The target is a response regulator transcription factor from Scardovia wiggsiae, and the sequence used here may be only one domain of it. Response regulators are the output half of bacterial two-component signalling systems, and many of them bind DNA.

Target sequence: MQLGALHGGGGVFLTPNLVSLVLKNGIRTSSRQYNIKHIQDLFDSLTLKELQIVHFIADGLSNKVIAEKLFITYSSVRRDISKILRKLHMHSRAEIISNWYKANLDL

The binder is a 65-residue minibinder, and the working design begins as this sequence: MSEEFEKKAKVYRQGDSVVIVFKTKDGRYVAYLYTRGTVVELPPFLIERIMKRKDLEYREVEVEQ

A model of the two together, with the target as the first chain:
């Protein structure tokens, strides 16, 4: 089942509502900087230690290496990452990395 | 390509972590985050955000060569 066909609706009609959505997509494209700013806001809730851990996660370091670099236990790193995920309203390391990358695109 | 910095830096401390913020002579910020001896350079989007956080206080220190 092709989702693009929308059950026989492979013809997405240029209705007034669709024209409005296309214009809103153009506005959203122009407001991409606004969405990046909201992503950046998420990181404002982190402590400086938590920001350090996020930076290491984004560099691809494992929990074991993070623990070694910070001279803390592996269990402590896992606990800190869980807290970071909660604060950021994220569910995985991959999500942290993706949003960190997006936040850095606003150069 | 050496950067010239103003003589004062801002030092923000929280637990075992320290952020040191330098201002270049042309008005840009460069900052480093130290936690337990490990350092990272802060990405630009965070520097001014950290400087504006009300939960973080700073001291100014002289930076001399």
């Amino acid at each position: 089942m092709q989702l693009g066909a929308l059950h026989g609706g492979g013809g997405v009609f240029l209705t007034p509502n669709l024209v409005s959505l296309v214009l809103k997509n153009g506005i959203r494209t122009s407001s991409r900087q606004y969405n990046i700013k909201h992503i950046q806001d998420l990181f404002d809730s982190l402590t400086l230690k938590e920001l350090q851990i996020v930076h290491f996660i984004a560099d691809g370091l494992s929990n074991k290496v993070i623990a070694e670099k910070l001279f803390i236990t592996y269990s402590s790193v896992r606990r800190d990452i869980s807290k970071i995920l909660r604060k950021l309203h994220m569910h995985s390391r991959a999500e942290i990395i993706s949003n960190w990358y997006k936040a850095n695109l606003d150069l | 390509m050496s950067e010239e910095f103003e003589k004062k830096a801002k030092v923000y401390r929280q637990g075992d972590s320290v952020v040191i913020v330098f201002k270049t002579k042309d008005g840009r910020y460069v900052a480093y985050l130290y936690t337990r001896g490990t350092v990272v350079e802060l990405p630009p989007f965070l520097i001014e955000r950290i400087m504006k956080r009300k939960d973080l206080e700073y001291r100014e220190v002289e930076v001399e060569q």

The site on the target is a mixed surface of helices and loops. Its greasy part is built from L48, L51, F56 and W100. Acidic D41 and D44 lie toward one side, basic K69 toward another, and Q52 and H55 add polar groups between. The binder meets this surface with its strands, the loops between them and one helix. Strand residues Q14, L33, T35 and V40 cover the L48, Q52 and F56 region, while helix residues F45, L46 and R49 cover W100 and the acidic pair.

Both the structures and the effects described below are computed, from models and interface scores; nothing here has been measured in an experiment. Each mutant is compared with the working design of the moment.

### Mutant 1: Q14->H, L33->Y, L46->E

Three contact residues change together. Q14, on the first strand, packs against target T47 and L48, and its side chain hydrogen-bonds to the backbone of L48. L33, on the third strand, packs on L48, L51 and Q52. L46, on the helix, packs on L51 and W100. Binding of the binder after these mutations is predicted to be far worse than that of the working design, which stays unchanged. The model no longer places the binder reliably, so there are no new contacts to read. One likely contributor is E46, which puts a negative charge against a greasy patch, but the three mutations are not separated.

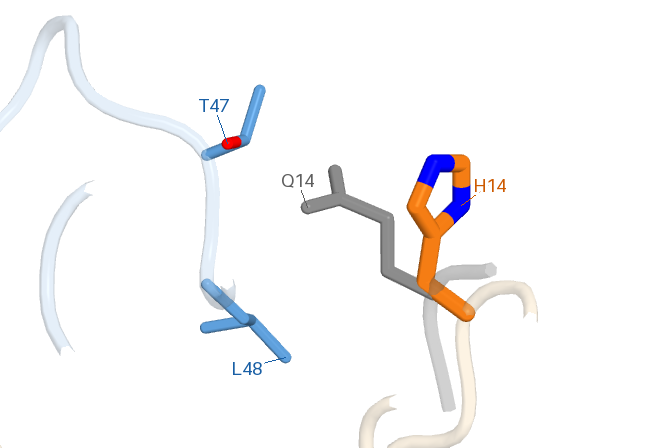
Close-up of Q14->H, with the old side chain in gray, the new one in orange and target residues T47 and L48 in blue. These views use one predicted model apiece and draw its polar contacts as dashes; the text goes by what most predictions agree on, which may be fewer bonds.

### Mutant 2: Y12->L, R53->A

Y12, on the first strand, only grazes target L48. R53, in the loop after the helix, uses its side chain to hydrogen-bond to the backbone of target L46. The Y12->L, R53->A variant is scored, and the predicted verdict is strongly detrimental; the working design is kept. No dependable docked arrangement emerges. Alanine cannot make the side-chain hydrogen bond that R53 supplies, which probably matters, though a share for Y12->L can't be excluded.

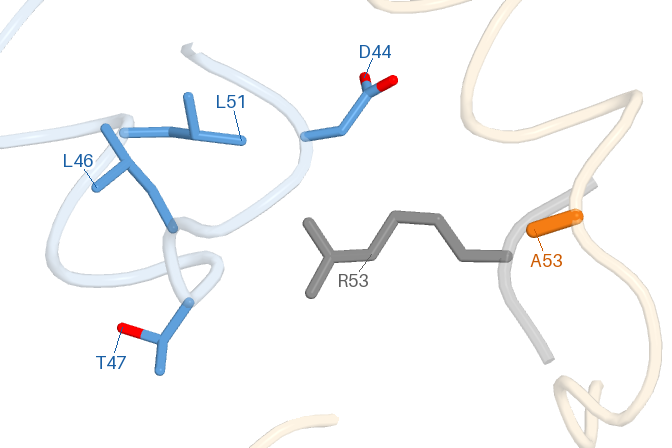
Close-up of R53->A, with target residues D44, L46, T47 and L51.

### Mutant 3: F22->Y, T38->N, R49->G

F22, on the second strand, has no lasting contact with the target. T38, on the fourth strand, packs on F56 and hydrogen-bonds through its side chain to the backbone of K69. R49, on the helix, packs on Q40 and forms salt bridges with D41 and D44. Predicted binding to the target after these three mutations: greatly reduced, tentatively. The working design carries on as before. The interface can't be modelled with confidence, so the blame can't be assigned by contact. Glycine does remove the positive charge facing two acidic target residues, and that is a reasonable suspect.

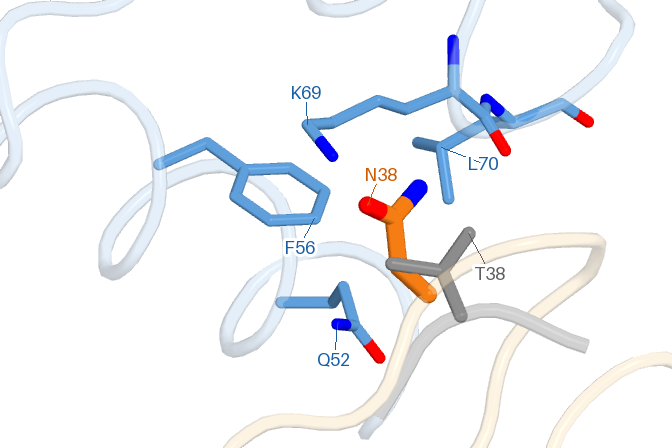
Close-up of T38->N, with target residues Q52, F56, K69 and L70.

### Mutant 4: L33->Y, Y34->L, R49->K

L33 packs on target L48, L51 and Q52. Its neighbor Y34 just reaches Q52, and R49 pairs with D41 and D44 while packing on Q40. These mutations, placed together in the working design, shift predicted binding unfavorably and by a wide margin, so none is carried forward. Again the model commits to no clear pose. K49 keeps the positive charge, so lost charge is not the explanation here. Swapping a compact greasy side chain for a bulkier, partly polar one at position 33 may be part of it.

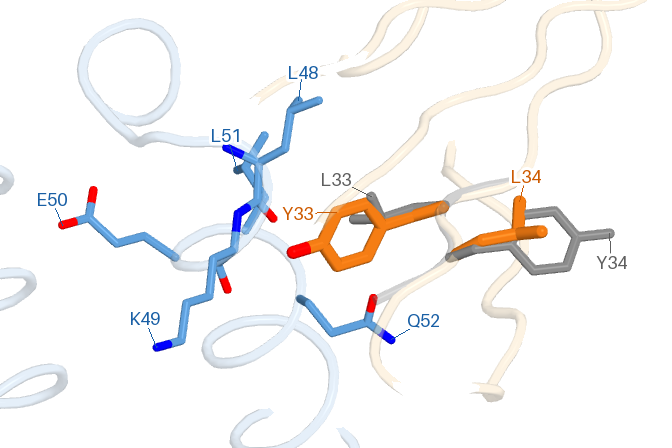
Close-up of L33->Y and Y34->L, with target residues L48, K49, E50, L51 and Q52.

### Mutant 5: Y12->N, L46->F

Y12 touches target L48 only lightly. L46 packs on L51 and W100 from the binder's helix. With Y12->N and L46->F in, the binder is predicted to bind the target much less readily, and the working design does not change. The new contacts remain unresolved. F46 is still greasy, so polarity can't be the objection at that position; its larger ring may simply fit poorly where leucine sat. Y12->N changes at the same time and may share the cost.

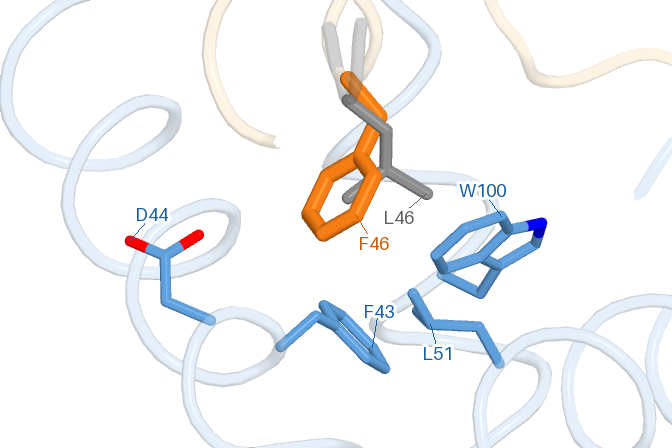
Close-up of L46->F, with target residues F43, D44, L51 and W100.

### Mutant 6: M1->P, D16->E, T38->N

M1 and D16 both lie in loops and make no steady contact with the target. T38 packs on F56 and its side chain hydrogen-bonds to the backbone of K69. A quick pass on the three mutations: they seem to help predicted binding, and all three enter the working design. N38 keeps both of T38's interactions and adds packing on K69 and a hydrogen bond to K69 itself. Asparagine's larger polar side chain plausibly suits this spot. The gain is not free of losses, since L33 no longer packs on L48, R36 on I72, or V40 on F56. M1->P and D16->E show no contact of their own, yet their contribution is not isolated.

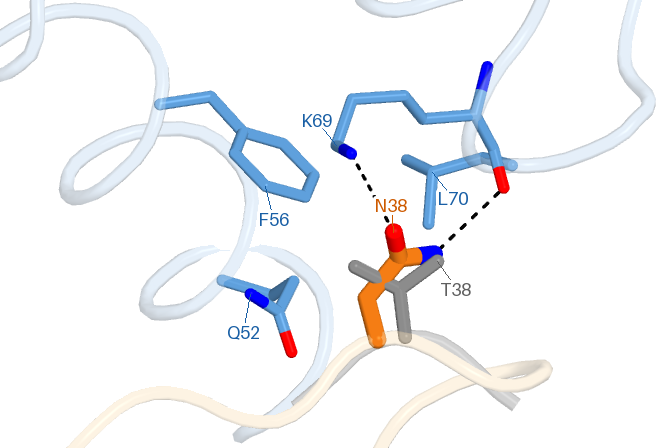
Close-up of T38->N, with target residues Q52, F56, K69 and L70.

### Mutant 7: V19->A, V30->I

V19, on the second strand, packs on target L48. V30, on the third strand, has no steady contact with the target. Binding of the binder after V19->A and V30->I is predicted to be better than that of the working design, and both mutations are carried forward. A19 now only brushes L48, while L33 regains its packing there. A likely reading is that the smaller alanine leaves room for L33 to settle on L48, though V30->I could also act from within the binder.

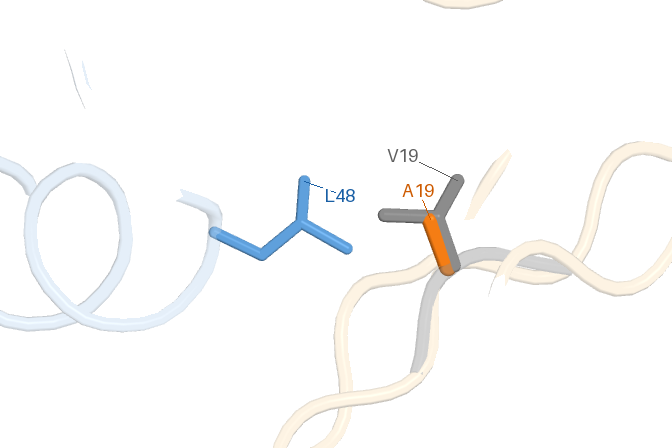
Close-up of V19->A, with target residue L48.

### Mutant 8: V11->A, V63->A

V11, on the first strand, and V63, in a loop near the end of the chain, both lack steady target contacts. The V11->A, V63->A variant is scored, and the predicted verdict is inconsequential; the working design stays as it is. Neither alanine touches the target. Elsewhere L56 gains packing on L48, and S17 loses its side-chain hydrogen bond to the backbone of K49. Two trimmed side chains away from the interface would be expected to matter little.

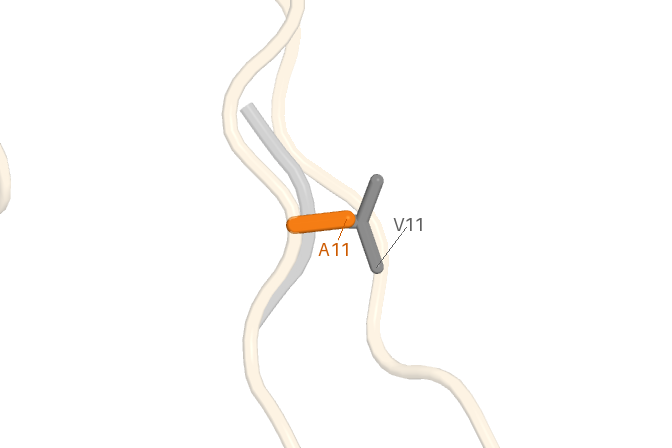
Close-up of V11->A, with no target residue close enough to be drawn.

### Mutant 9: A19->N, L33->K

A19 lightly touches target L48, and L33 packs on L48, L51 and Q52. Predicted binding to the target after A19->N and L33->K: greatly reduced, tentatively. The working design is retained, and the model offers no trustworthy new interface. Lysine brings a charge to a position that rests on two target leucines, a poor match of polarity, but N19 arrives with it and the pair is not separated.

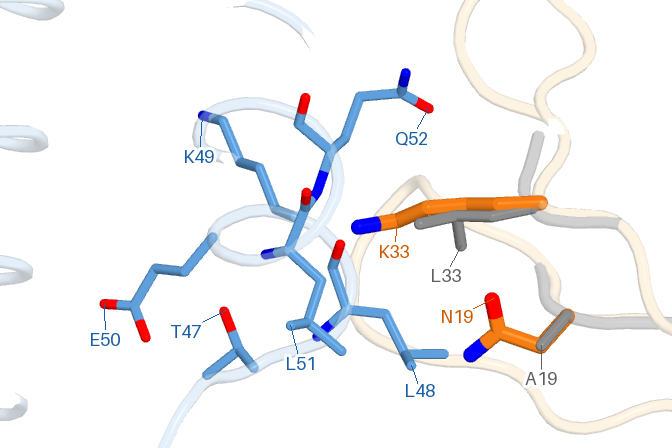
Close-up of L33->K and A19->N, with target residues T47, L48, K49, E50, L51 and Q52.

### Mutant 10: N38->Y, E41->H

N38 packs on F56 and K69 and hydrogen-bonds to K69, both to its backbone and beyond it. E41, later on the same strand, scarcely contacts H55. These two mutations, placed in the working design, shift predicted binding strongly in the unfavorable direction, and neither is kept. This time the pose can be read. Y38 still packs on K69 and its backbone bonds to Q52, but the F56 packing and the hydrogen bonds to K69 are gone. H41 gains a backbone hydrogen bond to H55, and L56 gains packing on L48, while R36 loses L70. The lost polar contacts with K69 offer a likely reason.

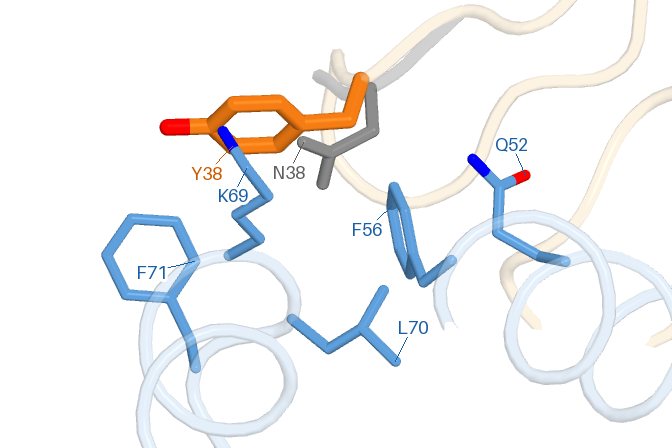
Close-up of N38->Y, with target residues Q52, F56, K69, L70 and F71.

### Mutant 11: Y32->F, Y34->H, R49->G

Y32 has no steady target contact, and Y34 makes slight contact with Q52. R49 packs on Q40 and D44 and forms salt bridges with D41 and D44. With all three mutations in, the binder is predicted to bind the target much less readily, and the working design is left alone. No contacts can be assigned with confidence. Glycine once more takes away the charge opposite the acidic pair, a plausible cause that the two tyrosine changes keep from being certain.

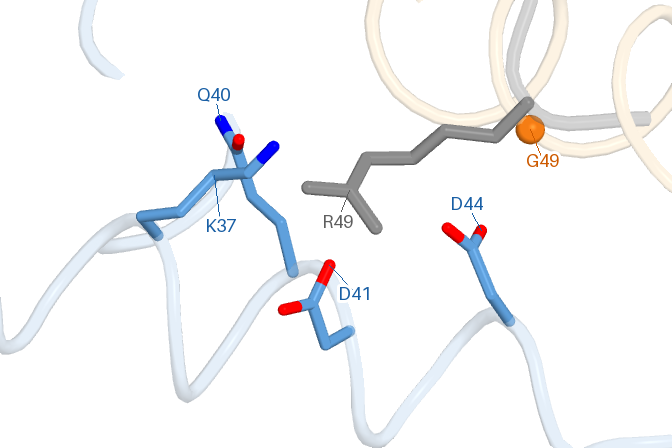
Close-up of R49->G, with target residues K37, Q40, D41 and D44.

### Mutant 12: R36->K, L42->F

R36, in the loop between the third and fourth strands, packs on L70 and F71, and its side chain hydrogen-bonds to the backbone of both. L42 sits in the loop before the helix and just meets H55. A quick pass on R36->K and L42->F: the pair seems to hurt predicted binding badly, so the working design holds. The docked arrangement is lost to the model. Lysine keeps the charge but has fewer hydrogen-bonding groups than arginine, which may weaken the hold on the L70 and F71 backbone. L42->F remains a possible contributor.

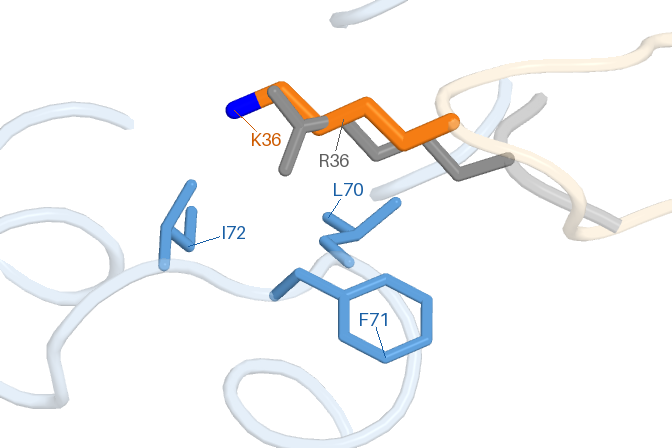
Close-up of R36->K, with target residues L70, F71 and I72.

### Mutant 13: E16->L, E41->I, R53->N

E16, a loop residue, forms a salt bridge with target K49 in the current model. E41 has slight contact with H55, and the side chain of R53 hydrogen-bonds to the backbone of D44 and L46. Binding of the binder after these mutations is predicted to be far worse than that of the working design, which goes on unaltered. The resulting interface is too uncertain to describe. Leucine can't replace the charge pairing with K49, and that may contribute, but two other positions change as well.

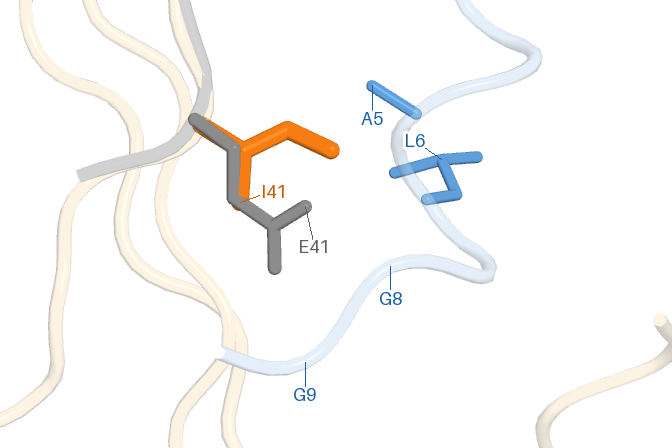
Close-up of E41->I, with target residues A5, L6, G8 and G9.

### Mutant 14: V11->A, E41->Q, V61->I

V11 and V61, on the first and fifth strands, have no steady target contacts. E41 barely reaches H55. The V11->A, E41->Q, V61->I variant is scored, and the predicted verdict is beneficial; all three mutations join the working design. The backbone of Q41 now hydrogen-bonds to H55, and L56 packs on L48, while R36 gives up its packing on L70. Glutamine removes a negative charge yet stays polar, which may suit this strand edge. V11->A is an unlikely source of the gain, having made little difference beside V63->A in mutant 8, but E41->Q and V61->I are not told apart.

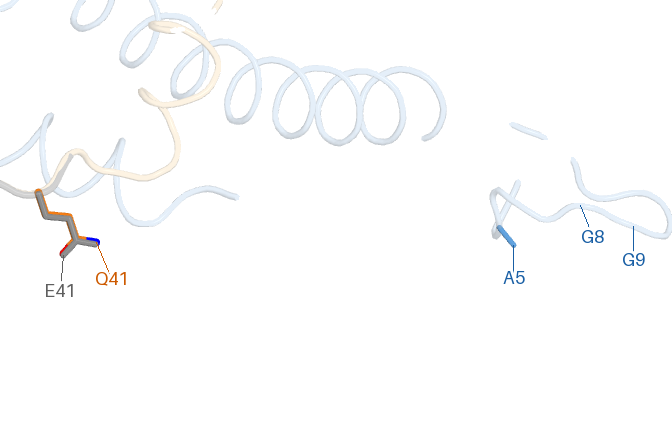
Close-up of E41->Q, with target residues A5, G8 and G9.

### Mutant 15: Y34->N, Q41->R, F45->Y

Y34 contacts Q52 only weakly, and the backbone of Q41 hydrogen-bonds to H55. F45, on the helix, packs on Q40, F43, W100, A103 and N104. Predicted binding to the target after these mutations: essentially unchanged, tentatively. The working design keeps its own residues. N34 still grazes Q52, and R41 keeps the backbone bond to H55. Y45 holds on to Q40 and A103 but drops F43, W100 and N104. The contacts alone would suggest a loss, so they don't explain the level result.

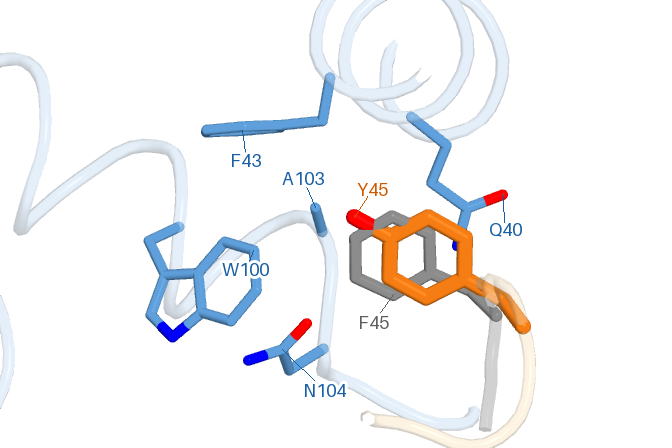
Close-up of F45->Y, with target residues Q40, F43, W100, A103 and N104.

### Mutant 16: F45->W, R53->Q

F45 fills the space among Q40, F43, W100, A103 and N104. The side chain of R53 hydrogen-bonds to the backbone of target L46. These two mutations, placed in the working design, shift predicted binding unfavorably by a large amount, and neither goes forward. The model finds no convincing pose. Tryptophan is aromatic like phenylalanine but considerably larger, so crowding is a fair guess; R53->Q could equally be involved.

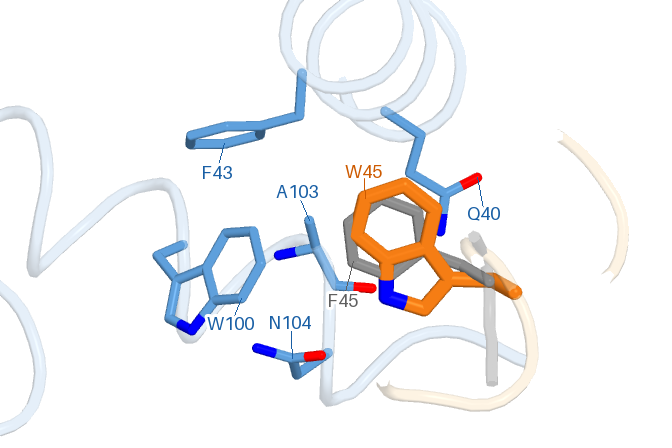
Close-up of F45->W, with target residues Q40, F43, W100, A103 and N104.

### Mutant 17: N38->S, L46->R, R53->E

N38 packs on F56 and its side chain hydrogen-bonds to the backbone of K69. L46 packs on L51 and W100, and R53 reaches the backbone of target L46 with a side-chain hydrogen bond. With these three in, the binder is predicted to bind the target much less readily, and the working design remains in place. The new interface is not resolved. Arginine at position 46 brings a charge to a greasy contact, a probable drawback, although all three positions normally touch the target.

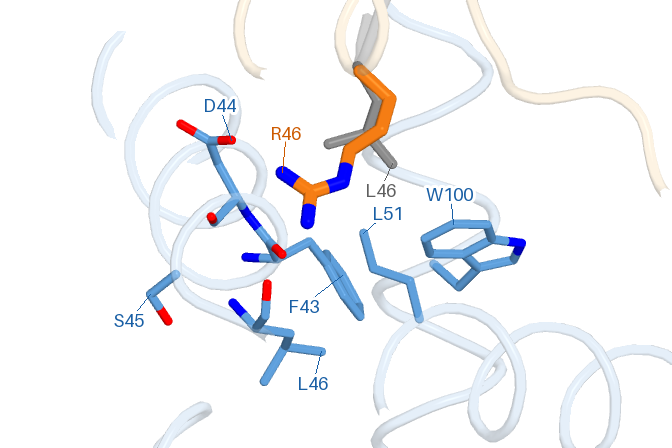
Close-up of L46->R, with target residues F43, D44, S45, L46, L51 and W100.

### Mutant 18: L33->I, P43->I, I50->V

L33 packs on L48, L51 and Q52. P43, in the loop leading into the helix, packs on W100 and N104, and I50, on the helix, lightly touches L48. A quick pass on the three mutations: they seem to hurt predicted binding severely, so the working design is unchanged. Yet all three new residues keep the contacts of the old ones. The differences lie elsewhere: T35 loses Q52 packing, N38 loses F56 and F45 loses W100, while A19 gains L48, V40 gains F56 and the backbone of N38 bonds to Q52. The drop in F45 packing on W100 may matter, but the contacts don't fully account for so large a fall.

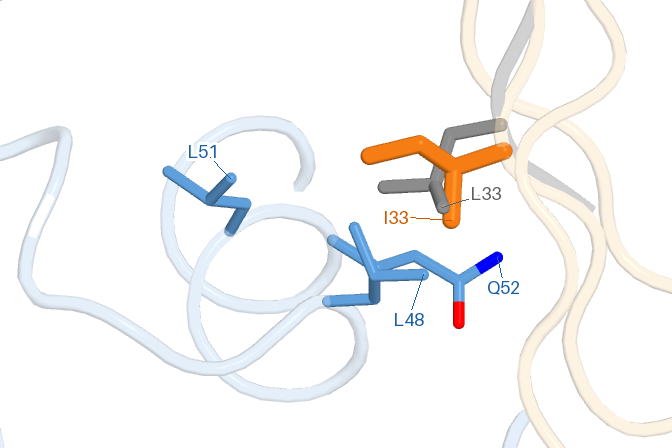
Close-up of L33->I, with target residues L48, L51 and Q52.

### Mutant 19: T35->N, N38->Y, R49->A

T35, on the third strand, hydrogen-bonds to Q52 and packs on Q52 and L70. N38 packs on F56 and bonds to the K69 backbone through its side chain. R49 forms a salt bridge with D41, hydrogen-bonds to Q40 and packs on Q40 and D44, despite lying near the like charge of K37. Binding of the binder after these mutations is predicted to be far worse than that of the working design, which is retained. No reliable contacts replace the old ones. Alanine removes the charge that meets D41, a likely part of the loss, with the other two mutations still in play.

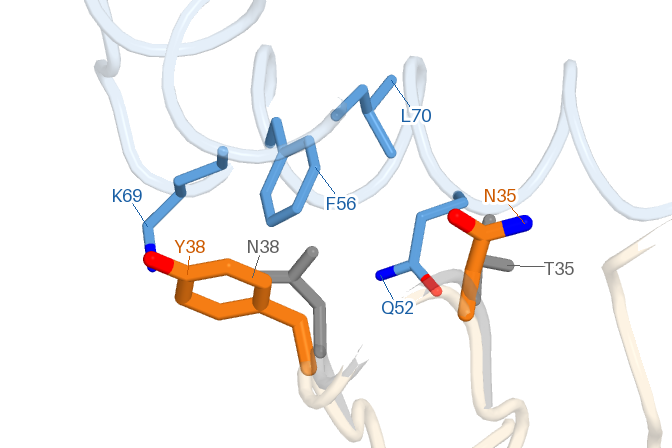
Close-up of N38->Y and T35->N, with target residues Q52, F56, K69 and L70.

### The design that stands

The best design is the one produced by mutant 14. It carries M1->P, V11->A, D16->E, V19->A, V30->I, T38->N, E41->Q and V61->I, and is predicted to bind far better than the starting design.

Final sequence: PSEEFEKKAKAYRQGESVAIVFKTKDGRYIAYLYTRGNVVQLPPFLIERIMKRKDLEYREIEVEQ

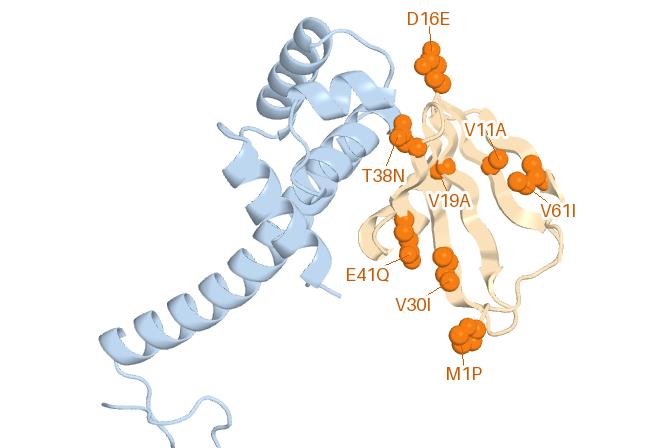
The whole final complex, with the target in pale blue, the binder in pale orange and the side chains that differ from the start as orange spheres.

### What this target wants from a binder

The predictions favor a greasy center with well-placed polar contacts around it. L33 and L46 carry much of that center, against L48, L51 and W100. Tyrosine, lysine and isoleucine at 33, and glutamate, phenylalanine and arginine at 46, all appear in mutants that fall far behind. Leucine is the safest choice at both, although every one of those tests includes other mutations. Position 45 wants an aromatic side chain beside W100: phenylalanine is favored, tyrosine is tolerated in one combination, and tryptophan appears only in a poor one.

Around the center, the predictions favor arginine at 49, facing D41 and D44. Glycine, alanine and lysine there all come with large losses, so charge alone may not be enough. R36 and R53 hold target backbone with their side chains, and no replacement tried at either one holds up, though none is tested alone. Q14 and T35 also make polar contacts worth keeping.

At 38, a modest polar side chain that can reach K69 looks best. Asparagine accompanies a gain in mutant 6, while tyrosine and serine appear only in losing combinations. Its presence in the failed mutant 3 is a reminder that a useful mutation can be hidden by its companions. Small alanine is favored at 19, near L48, and glutamine is a reasonable choice at 41, where arginine is also tolerated in one combination.

The main things to avoid are charges set against the leucines and W100, extra bulk in the packed center, and loss of the arginines at the rim. Mutant 18 adds a caution: keeping a residue's own contacts does not guarantee that the rest of the interface stays in place. The next useful step is to test the bundled mutations one at a time, starting with T38->N, V19->A and E41->Q.